Designing a minibinder against a hemerythrin-like protein

The target is a hemerythrin-like domain-containing protein from Oxalobacteraceae.

Target sequence: MQAVKWSPEMSVGVAAMDDAHRALLEELSRLGAAPDDQFATGFLALIAAVERDFRNEEELMEQIDFPALRCHREQHARALSGLHHVAPRVMRGDLAAGREAAKLLPQWFLVHLSTMDVALAAALDAAGLLTQ

Starting binder sequence: NEEEKILKFFKYIEEKIKEIFKDIKEKEKKIDEDDDDGKDKLIFFKLFKDLKKDAMKNVEWLINITESELKKKQYKKLYKILKN

Predicted structure:
Amino acid sequence: MQAVKWSPEMSVGVAAMDDAHRALLEELSRLGAAPDDQFATGFLALIAAVERDFRNEEELMEQIDFPALRCHREQHARALSGLHHVAPRVMRGDLAAGREAAKLLPQWFLVHLSTMDVALAAALDAAGLLTQ
Amino acid sequence: NEEEKILKFFKYIEEKIKEIFKDIKEKEKKIDEDDDDGKDKLIFFKLFKDLKKDAMKNVEWLINITESELKKKQYKKLYKILKN
Repeated sequence: MQAVKWSPEMSVGVAAMDDAHRALLEELSRLGAAPDDQFATGFLALIAAVERDFRNEEELMEQIDFPALRCHREQHARALSGLHHVAPRVMRGDLAAGREAAKLLPQWFLVHLSTMDVALAAALDAAGLLTQ
Repeated sequence: NEEEKILKFFKYIEEKIKEIFKDIKEKEKKIDEDDDDGKDKLIFFKLFKDLKKDAMKNVEWLINITESELKKKQYKKLYKILKN
């Protein structure tokens, strides 16, 4: 299977969400290509980026009282839990688990985006909060 | 145009989701053969199983609330893909 990378077809129609999704996938691509001596630092930077993107998205859900906020937040927490589980091994120089996570997370993200984030984008449109 | 964007989006994600879950199934089978990183892979495979379950619920909700017949039809197709 080819690696999941940003494609215009992934747009959910909300510029802020599209920008964040693209930036996260680009960060994952850079991490996957990072040499071993840069990987641990990159992995920690990835976790921080994921935490920020998830928090920003949850703030949008809070703004519109999005009905699926709790379910969405749980999915975000599970993804972060997986990354945090792997991080100590990466920091000790055992990179195999981190590199596998970096390959699987883009796949998880595409499924999450296409099935969960599209609902948020639709709700923002209905609330009149989309930017043209 | 807008309908073309919608159809391109759904065609793209449908193809990718099928590929992703096929790949995950194949990787999950290999876990039984490789103990060294099996616990880490099990965590991520459970992540995909949880996501699949929640995605189906959310897509079902989208089917019910979406006014666009074009989008509703596409969400129904997506639901079937996730179910299988």

All structures and binding effects described here are computed predictions, not experimental measurements.

1. The first variant combines F21L and L51A and ranks far worse than the starting design, which remains the parent sequence. In the binder's second helix, L51 lies against target Q75, W108, V111 and H112, whereas alanine only grazes Q75 and W108. In its first helix, F21 touches target V111, but leucine finds no steady partner. Lost hydrophobic packing is the likely cause, although the cost cannot be divided between the edits.

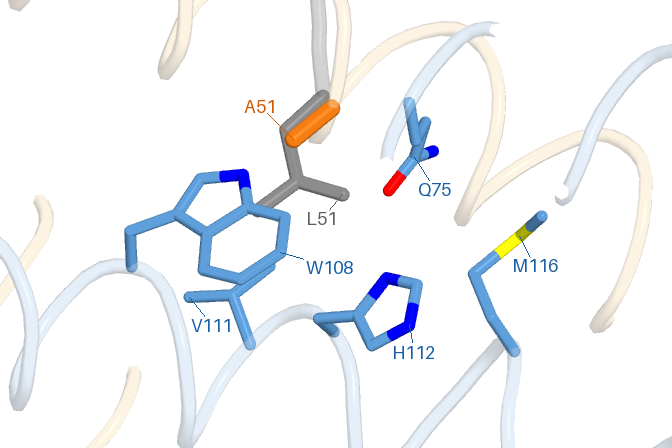
Binder edit L51A near target Q75, W108, V111 and H112, with the old side chain gray, the new one orange and target residues blue. Throughout, dashed lines are the polar contacts of just the one model drawn; some don't hold up in repeat predictions, and the text doesn't count them.

2. With L47R and Y75K, predicted binding is greatly reduced. Binder L47 rests against target R78, A79 and W108, while binder Y75, in the third helix, just brushes target V118. The variant cannot be placed on the target with confidence, so its contacts are unknown. A new arginine beside target R78 could cause charge repulsion, but this is conjecture.

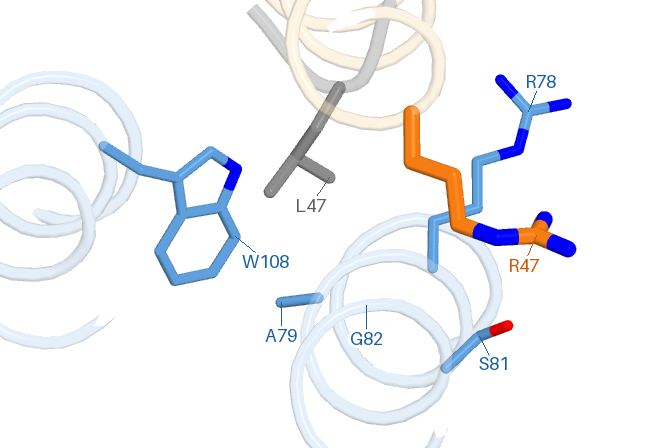
Binder edit L47R with target R78, A79, G82 and W108.

3. L51G alone makes the modelled interaction much weaker. Glycine forms a backbone hydrogen bond to target Q75 but has no side chain to cover target W108, V111 and H112. This isolates position 51 as important, probably because leucine buries that largely nonpolar surface. Glycine's flexibility may also loosen the helix.

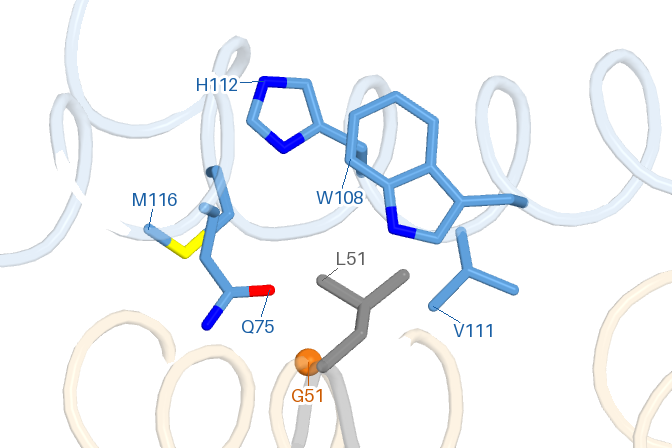
Binder edit L51G among target Q75, W108, V111 and H112.

4. Together, I17Q and A55S rank far worse than the parent sequence. Binder I17 lightly touches target V111, S114 and T115, and glutamine instead hydrogen-bonds to S114. Serine at binder position 55 keeps alanine's contact with target T115 and adds a hydrogen bond, while binder N58 loses its bond to that residue's backbone. Polar groups must shed water to enter an interface, and the new bonds may not repay that cost.

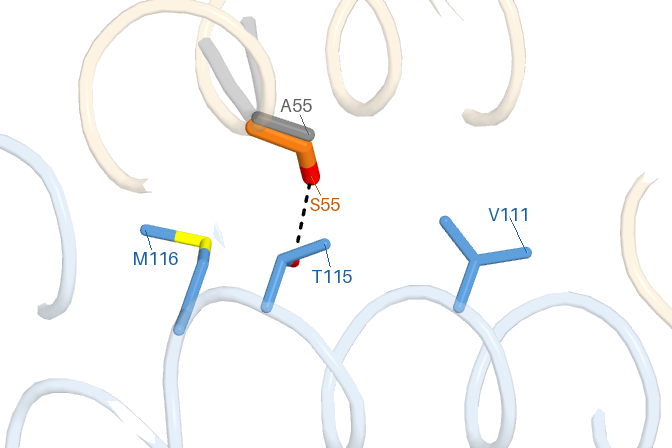
Binder edit A55S beside target V111, T115 and M116.

5. With D50S and N58I, predicted binding is improved. Binder D50 forms a salt bridge with target R78; serine replaces it with hydrogen bonds to target Q75 and R78, keeping the backbone bond to Q75. Binder D54 also loses its salt bridge to R78. At binder position 58, isoleucine gives up asparagine's bond to the target T115 backbone, stays against target M116 and reaches target C71. A nonpolar side chain plausibly suits these sulfur-containing neighbors, but either edit could supply the gain. Both are carried forward in the new parent sequence.

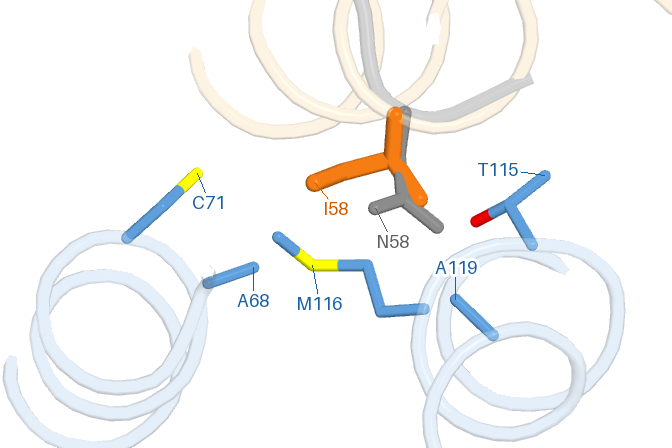
Binder edit N58I with target C71, T115 and M116.

6. Adding D40T makes the modelled interaction stronger. Aspartate, near the start of the binder's second helix, forms a salt bridge with target R89. Threonine instead nestles against target V86, E100 and A101 and hydrogen-bonds to the backbone of target A97. Its methyl and hydroxyl groups seem to suit this mixed surface, even though binder D37 now approaches the like-charged target E100. The parent sequence now carries D40T, D50S and N58I.

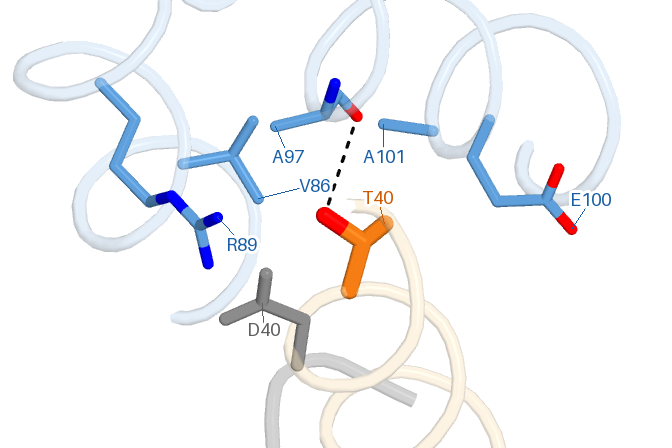
Binder edit D40T among target V86, R89, A97, E100 and A101.

7. K27M leaves predicted binding essentially unchanged. Lysine, in the binder's first helix, only skims target E100, L104 and Q107, while methionine settles against L104. The nonpolar pairing is chemically reasonable but may be too peripheral to matter, and the edit is not kept.

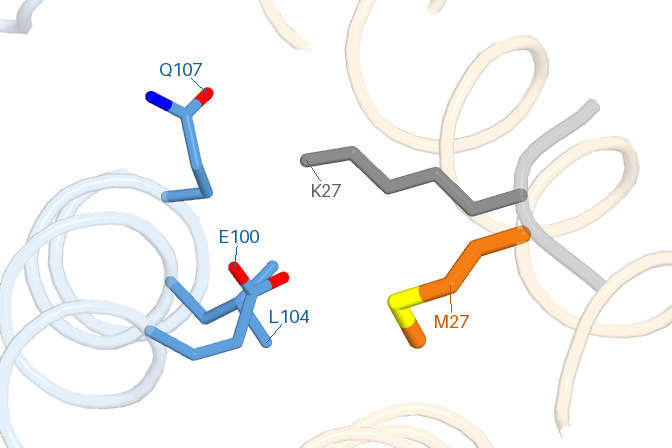
Binder edit K27M near target E100, L104 and Q107.

8. The variant with Y12F and I58S ranks worse. Binder Y12 contacts target S7, E9 and M10; phenylalanine, lacking the hydroxyl, retains only E9 and M10. Serine at binder position 58 keeps target M116 but loses C71. Binder F9 also leaves target M10, S11 and V118. Either edit may be responsible for the decline, which occurs despite a new salt bridge between binder K8 and target E9.

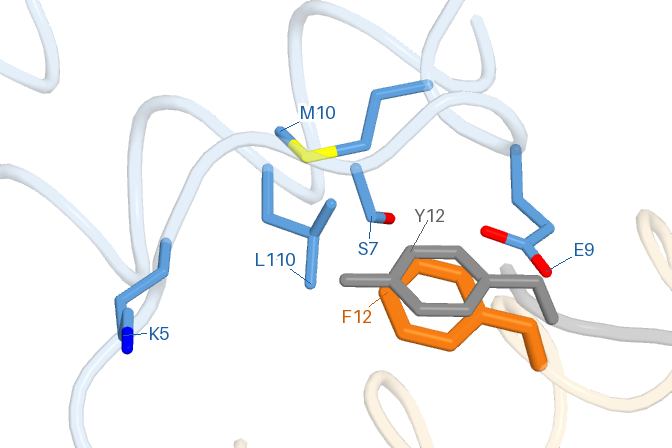
Binder edit Y12F beside target S7, E9 and M10.

9. Combining K41I with F48Y reduces predicted binding. Binder position 41 touches target E100 with either side chain. Tyrosine at binder position 48 preserves phenylalanine's contacts with target Q107 and W108, and adds hydrogen bonds to Q107 and the backbone of target L104 and W108. Meanwhile, binder F21 loses target V111. Burying the hydroxyl may cost more than its bonds return, though its effect is not separated from that of K41I.

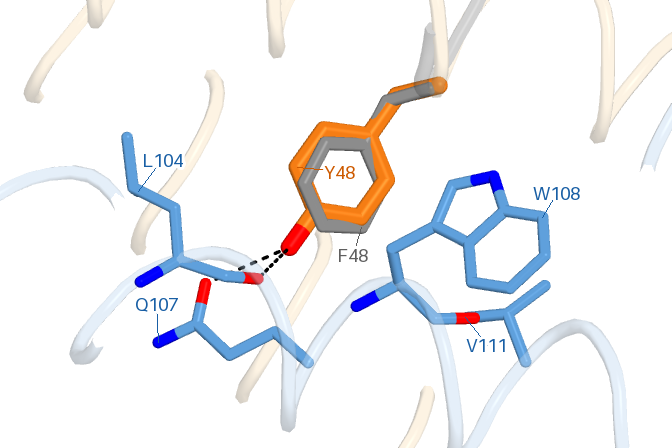
Binder edit F48Y with target L104, Q107, W108 and V111.

10. With I43N and I58L, the modelled interaction gets much weaker. Binder position 43 trades packing against target G82 for a hydrogen bond to target H85. Leucine at binder position 58 keeps target C71 and M116 and extends to A68 and A119, while binder T40 loses its bond to the target A97 backbone. Disruption around binder positions 40 and 43 is one possible explanation, but leucine could also fit poorly despite its wider reach.

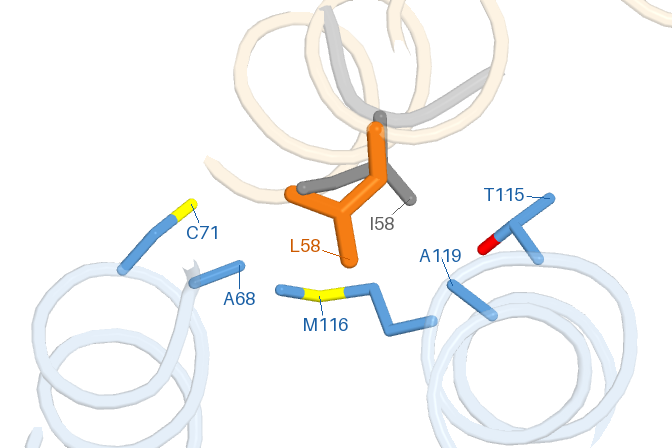
Binder edit I58L among target A68, C71, M116 and A119.

11. I24M ranks about level with the parent sequence. Isoleucine in the binder's first helix makes only glancing contact with target L104 and Q107, and methionine has no persistent partner. This position appears to contribute little directly, and the edit is not carried forward.

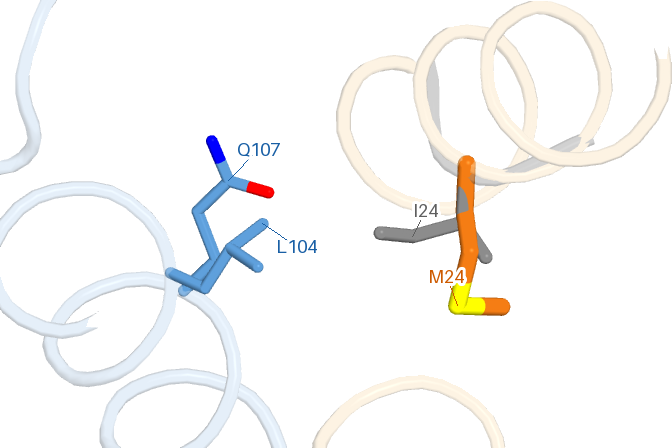
Binder edit I24M near target L104 and Q107.

12. Predicted binding is reduced by L47A. In the parent sequence, leucine lies across target R78 and A79, but alanine reaches only R78. The longer side chain probably covers A79 and the nonpolar stem of the arginine more effectively. Contacts also shift on the binder's first helix, where F9 loses target S11 and V118, so the effect may not be purely local.

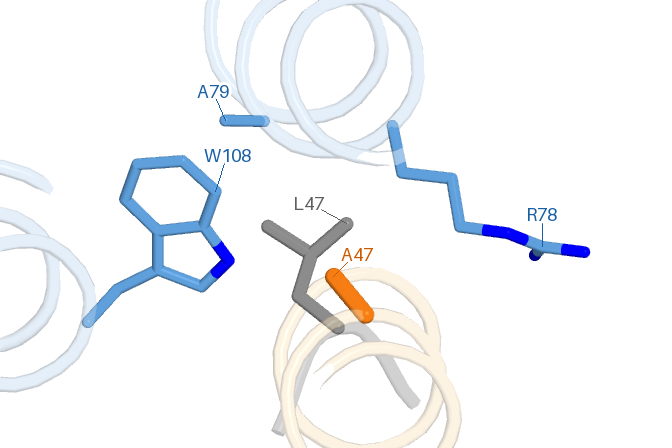
Binder edit L47A beside target R78, A79 and W108.

13. The I20M variant ranks far worse. Isoleucine in the binder's first helix contacts target M1, Q107, L110 and V111, whereas methionine holds only Q107 and V111. Both residues are hydrophobic, which suggests that shape matters here: a compact, branched side chain seems to fill the site better than a flexible, unbranched one.

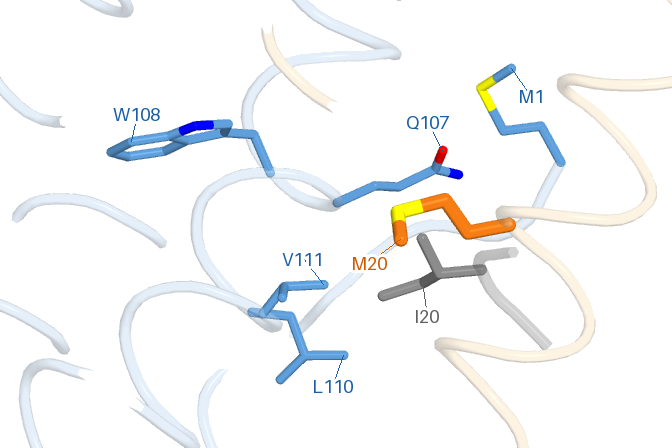
Binder edit I20M among target M1, Q107, L110 and V111.

14. L51I weakens the modelled interaction. Isoleucine retains leucine's contacts with target Q75, W108, V111 and H112 but misses target M116, which leucine reaches in this parent sequence. Branching closer to the backbone probably alters the fit. Together with the glycine and alanine variants, this suggests that the site favors both the bulk and the shape of leucine.

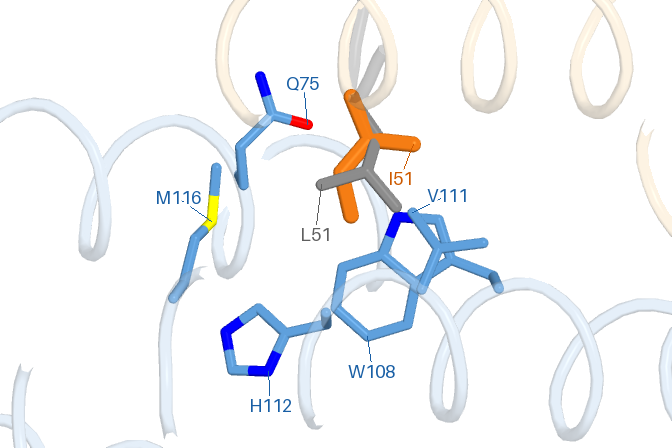
Binder edit L51I with target Q75, W108, V111, H112 and M116.

15. After the edit L78Q, predicted binding is sharply reduced. Leucine in the binder's third helix has only slight contact with target S114 and T115, and glutamine gains a hydrogen bond to the S114 backbone. These local contacts do not explain so large a decline. Leucine may support the binder's own fold, an inference consistent with its first helix losing contacts to target M1, S7 and S11.

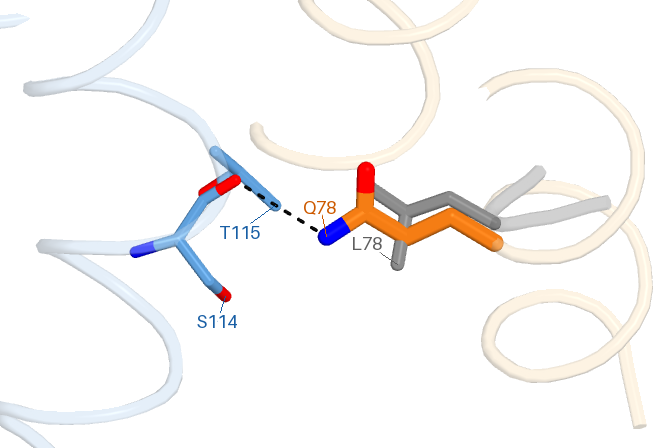
Binder edit L78Q near target S114 and T115.

16. Pairing K41N with L78E gives a variant that ranks worse. Asparagine at binder position 41 scarcely reaches target E100, against which lysine rests. Glutamate at binder position 78 replaces leucine's light contact with a hydrogen bond to target S114. As with glutamine, a polar residue here may disturb packing among the binder's helices. The accompanying K41N edit prevents a firm attribution, and the contacts do not show why the decline is smaller.

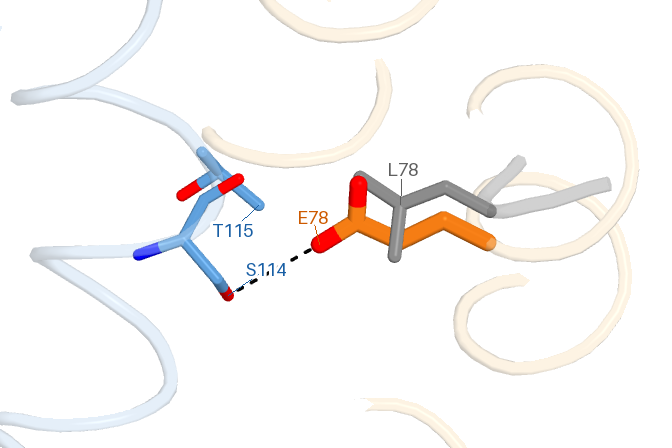
Binder edit L78E near target S114 and T115.

17. With I13E, the modelled interaction gets weaker. Isoleucine in the binder's first helix sits against target S114, and glutamate keeps that contact while adding a hydrogen bond. Nearby, binder F9 loses target S11 and V118, and binder Y12 loses target S7. A bond to serine may be too little compensation for partly burying a negative charge.

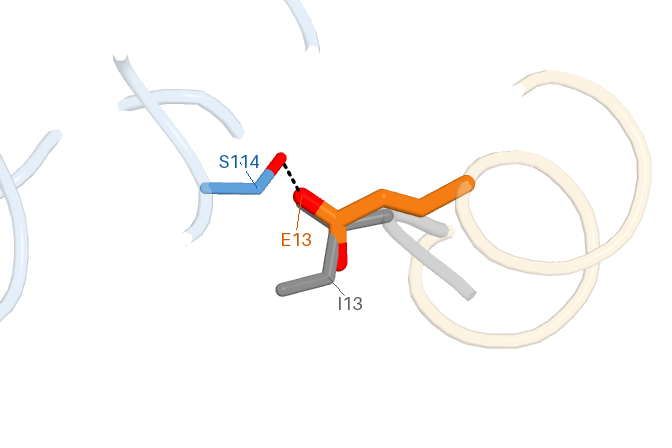
Binder edit I13E beside target S114.

18. For K41F, predicted binding is about unchanged. Lysine's contact with target E100 gives way to a phenylalanine contact with target L104. Binder D36 gains a salt bridge to target R89, while binder E19 and I20 lose target M1. These gains and losses may offset one another, and the parent sequence is retained.

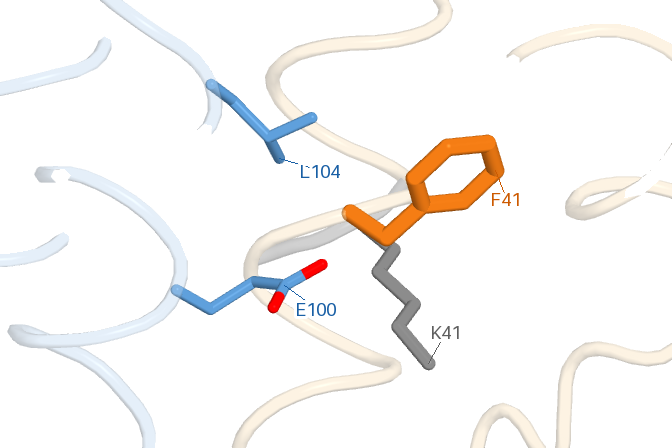
Binder edit K41F with target E100 and L104.

The best design overall is variant 6, which carries D40T, D50S and N58I, all in the binder's second helix. It ranks far better than the starting design, and its interface is predicted with confidence.

Final binder sequence: NEEEKILKFFKYIEEKIKEIFKDIKEKEKKIDEDDDDGKTKLIFFKLFKSLKKDAMKIVEWLINITESELKKKQYKKLYKILKN

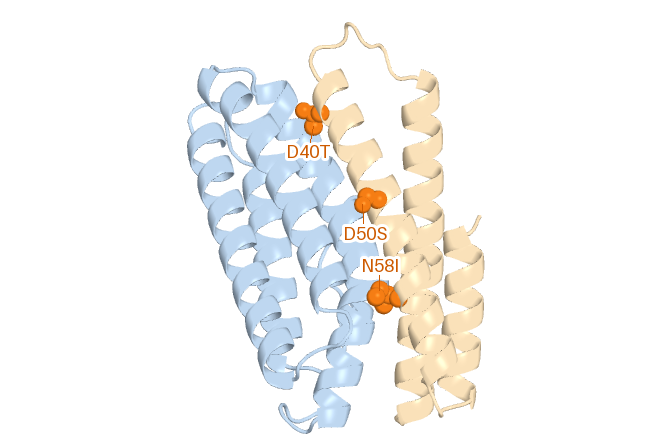
The whole final complex, with the target pale blue, the binder pale orange and the side chains changed by D40T, D50S and N58I as orange spheres.

Against this target, the predictions favor a closely fitted hydrophobic center supplied by the binder's first two helices. The clearest preferences are leucine at binder position 51, against target W108, V111, H112 and M116, and isoleucine at binder position 20, against target M1, Q107, L110 and V111. Even conservative replacements rank worse at these sites. Single edits also support keeping binder L47 over target R78 and A79, binder I13 beside target S114, and binder L78 despite its slight contact with the target. The binder's aromatic Y12, F21 and F48, along with I43 and A55, are reasonable to retain, although they are changed only in pairs of edits.

Around that center, the predictions favor threonine over aspartate at binder position 40, where it meets target V86, A97 and A101. They also favor the combination of a small polar serine at binder position 50, facing target Q75 and R78, with a nonpolar isoleucine at binder position 58, facing target C71 and M116. Binder positions 24 and 27 accept methionine, and 41 accepts phenylalanine, without predicted benefit.

The changes to avoid are shrinking or reshaping the central hydrophobic side chains, and making nonpolar positions polar for the sake of a hydrogen bond. Every variant that adds such a bond to target S114 or T115 ranks worse, so even beside these polar residues the predictions favor well-fitted nonpolar side chains.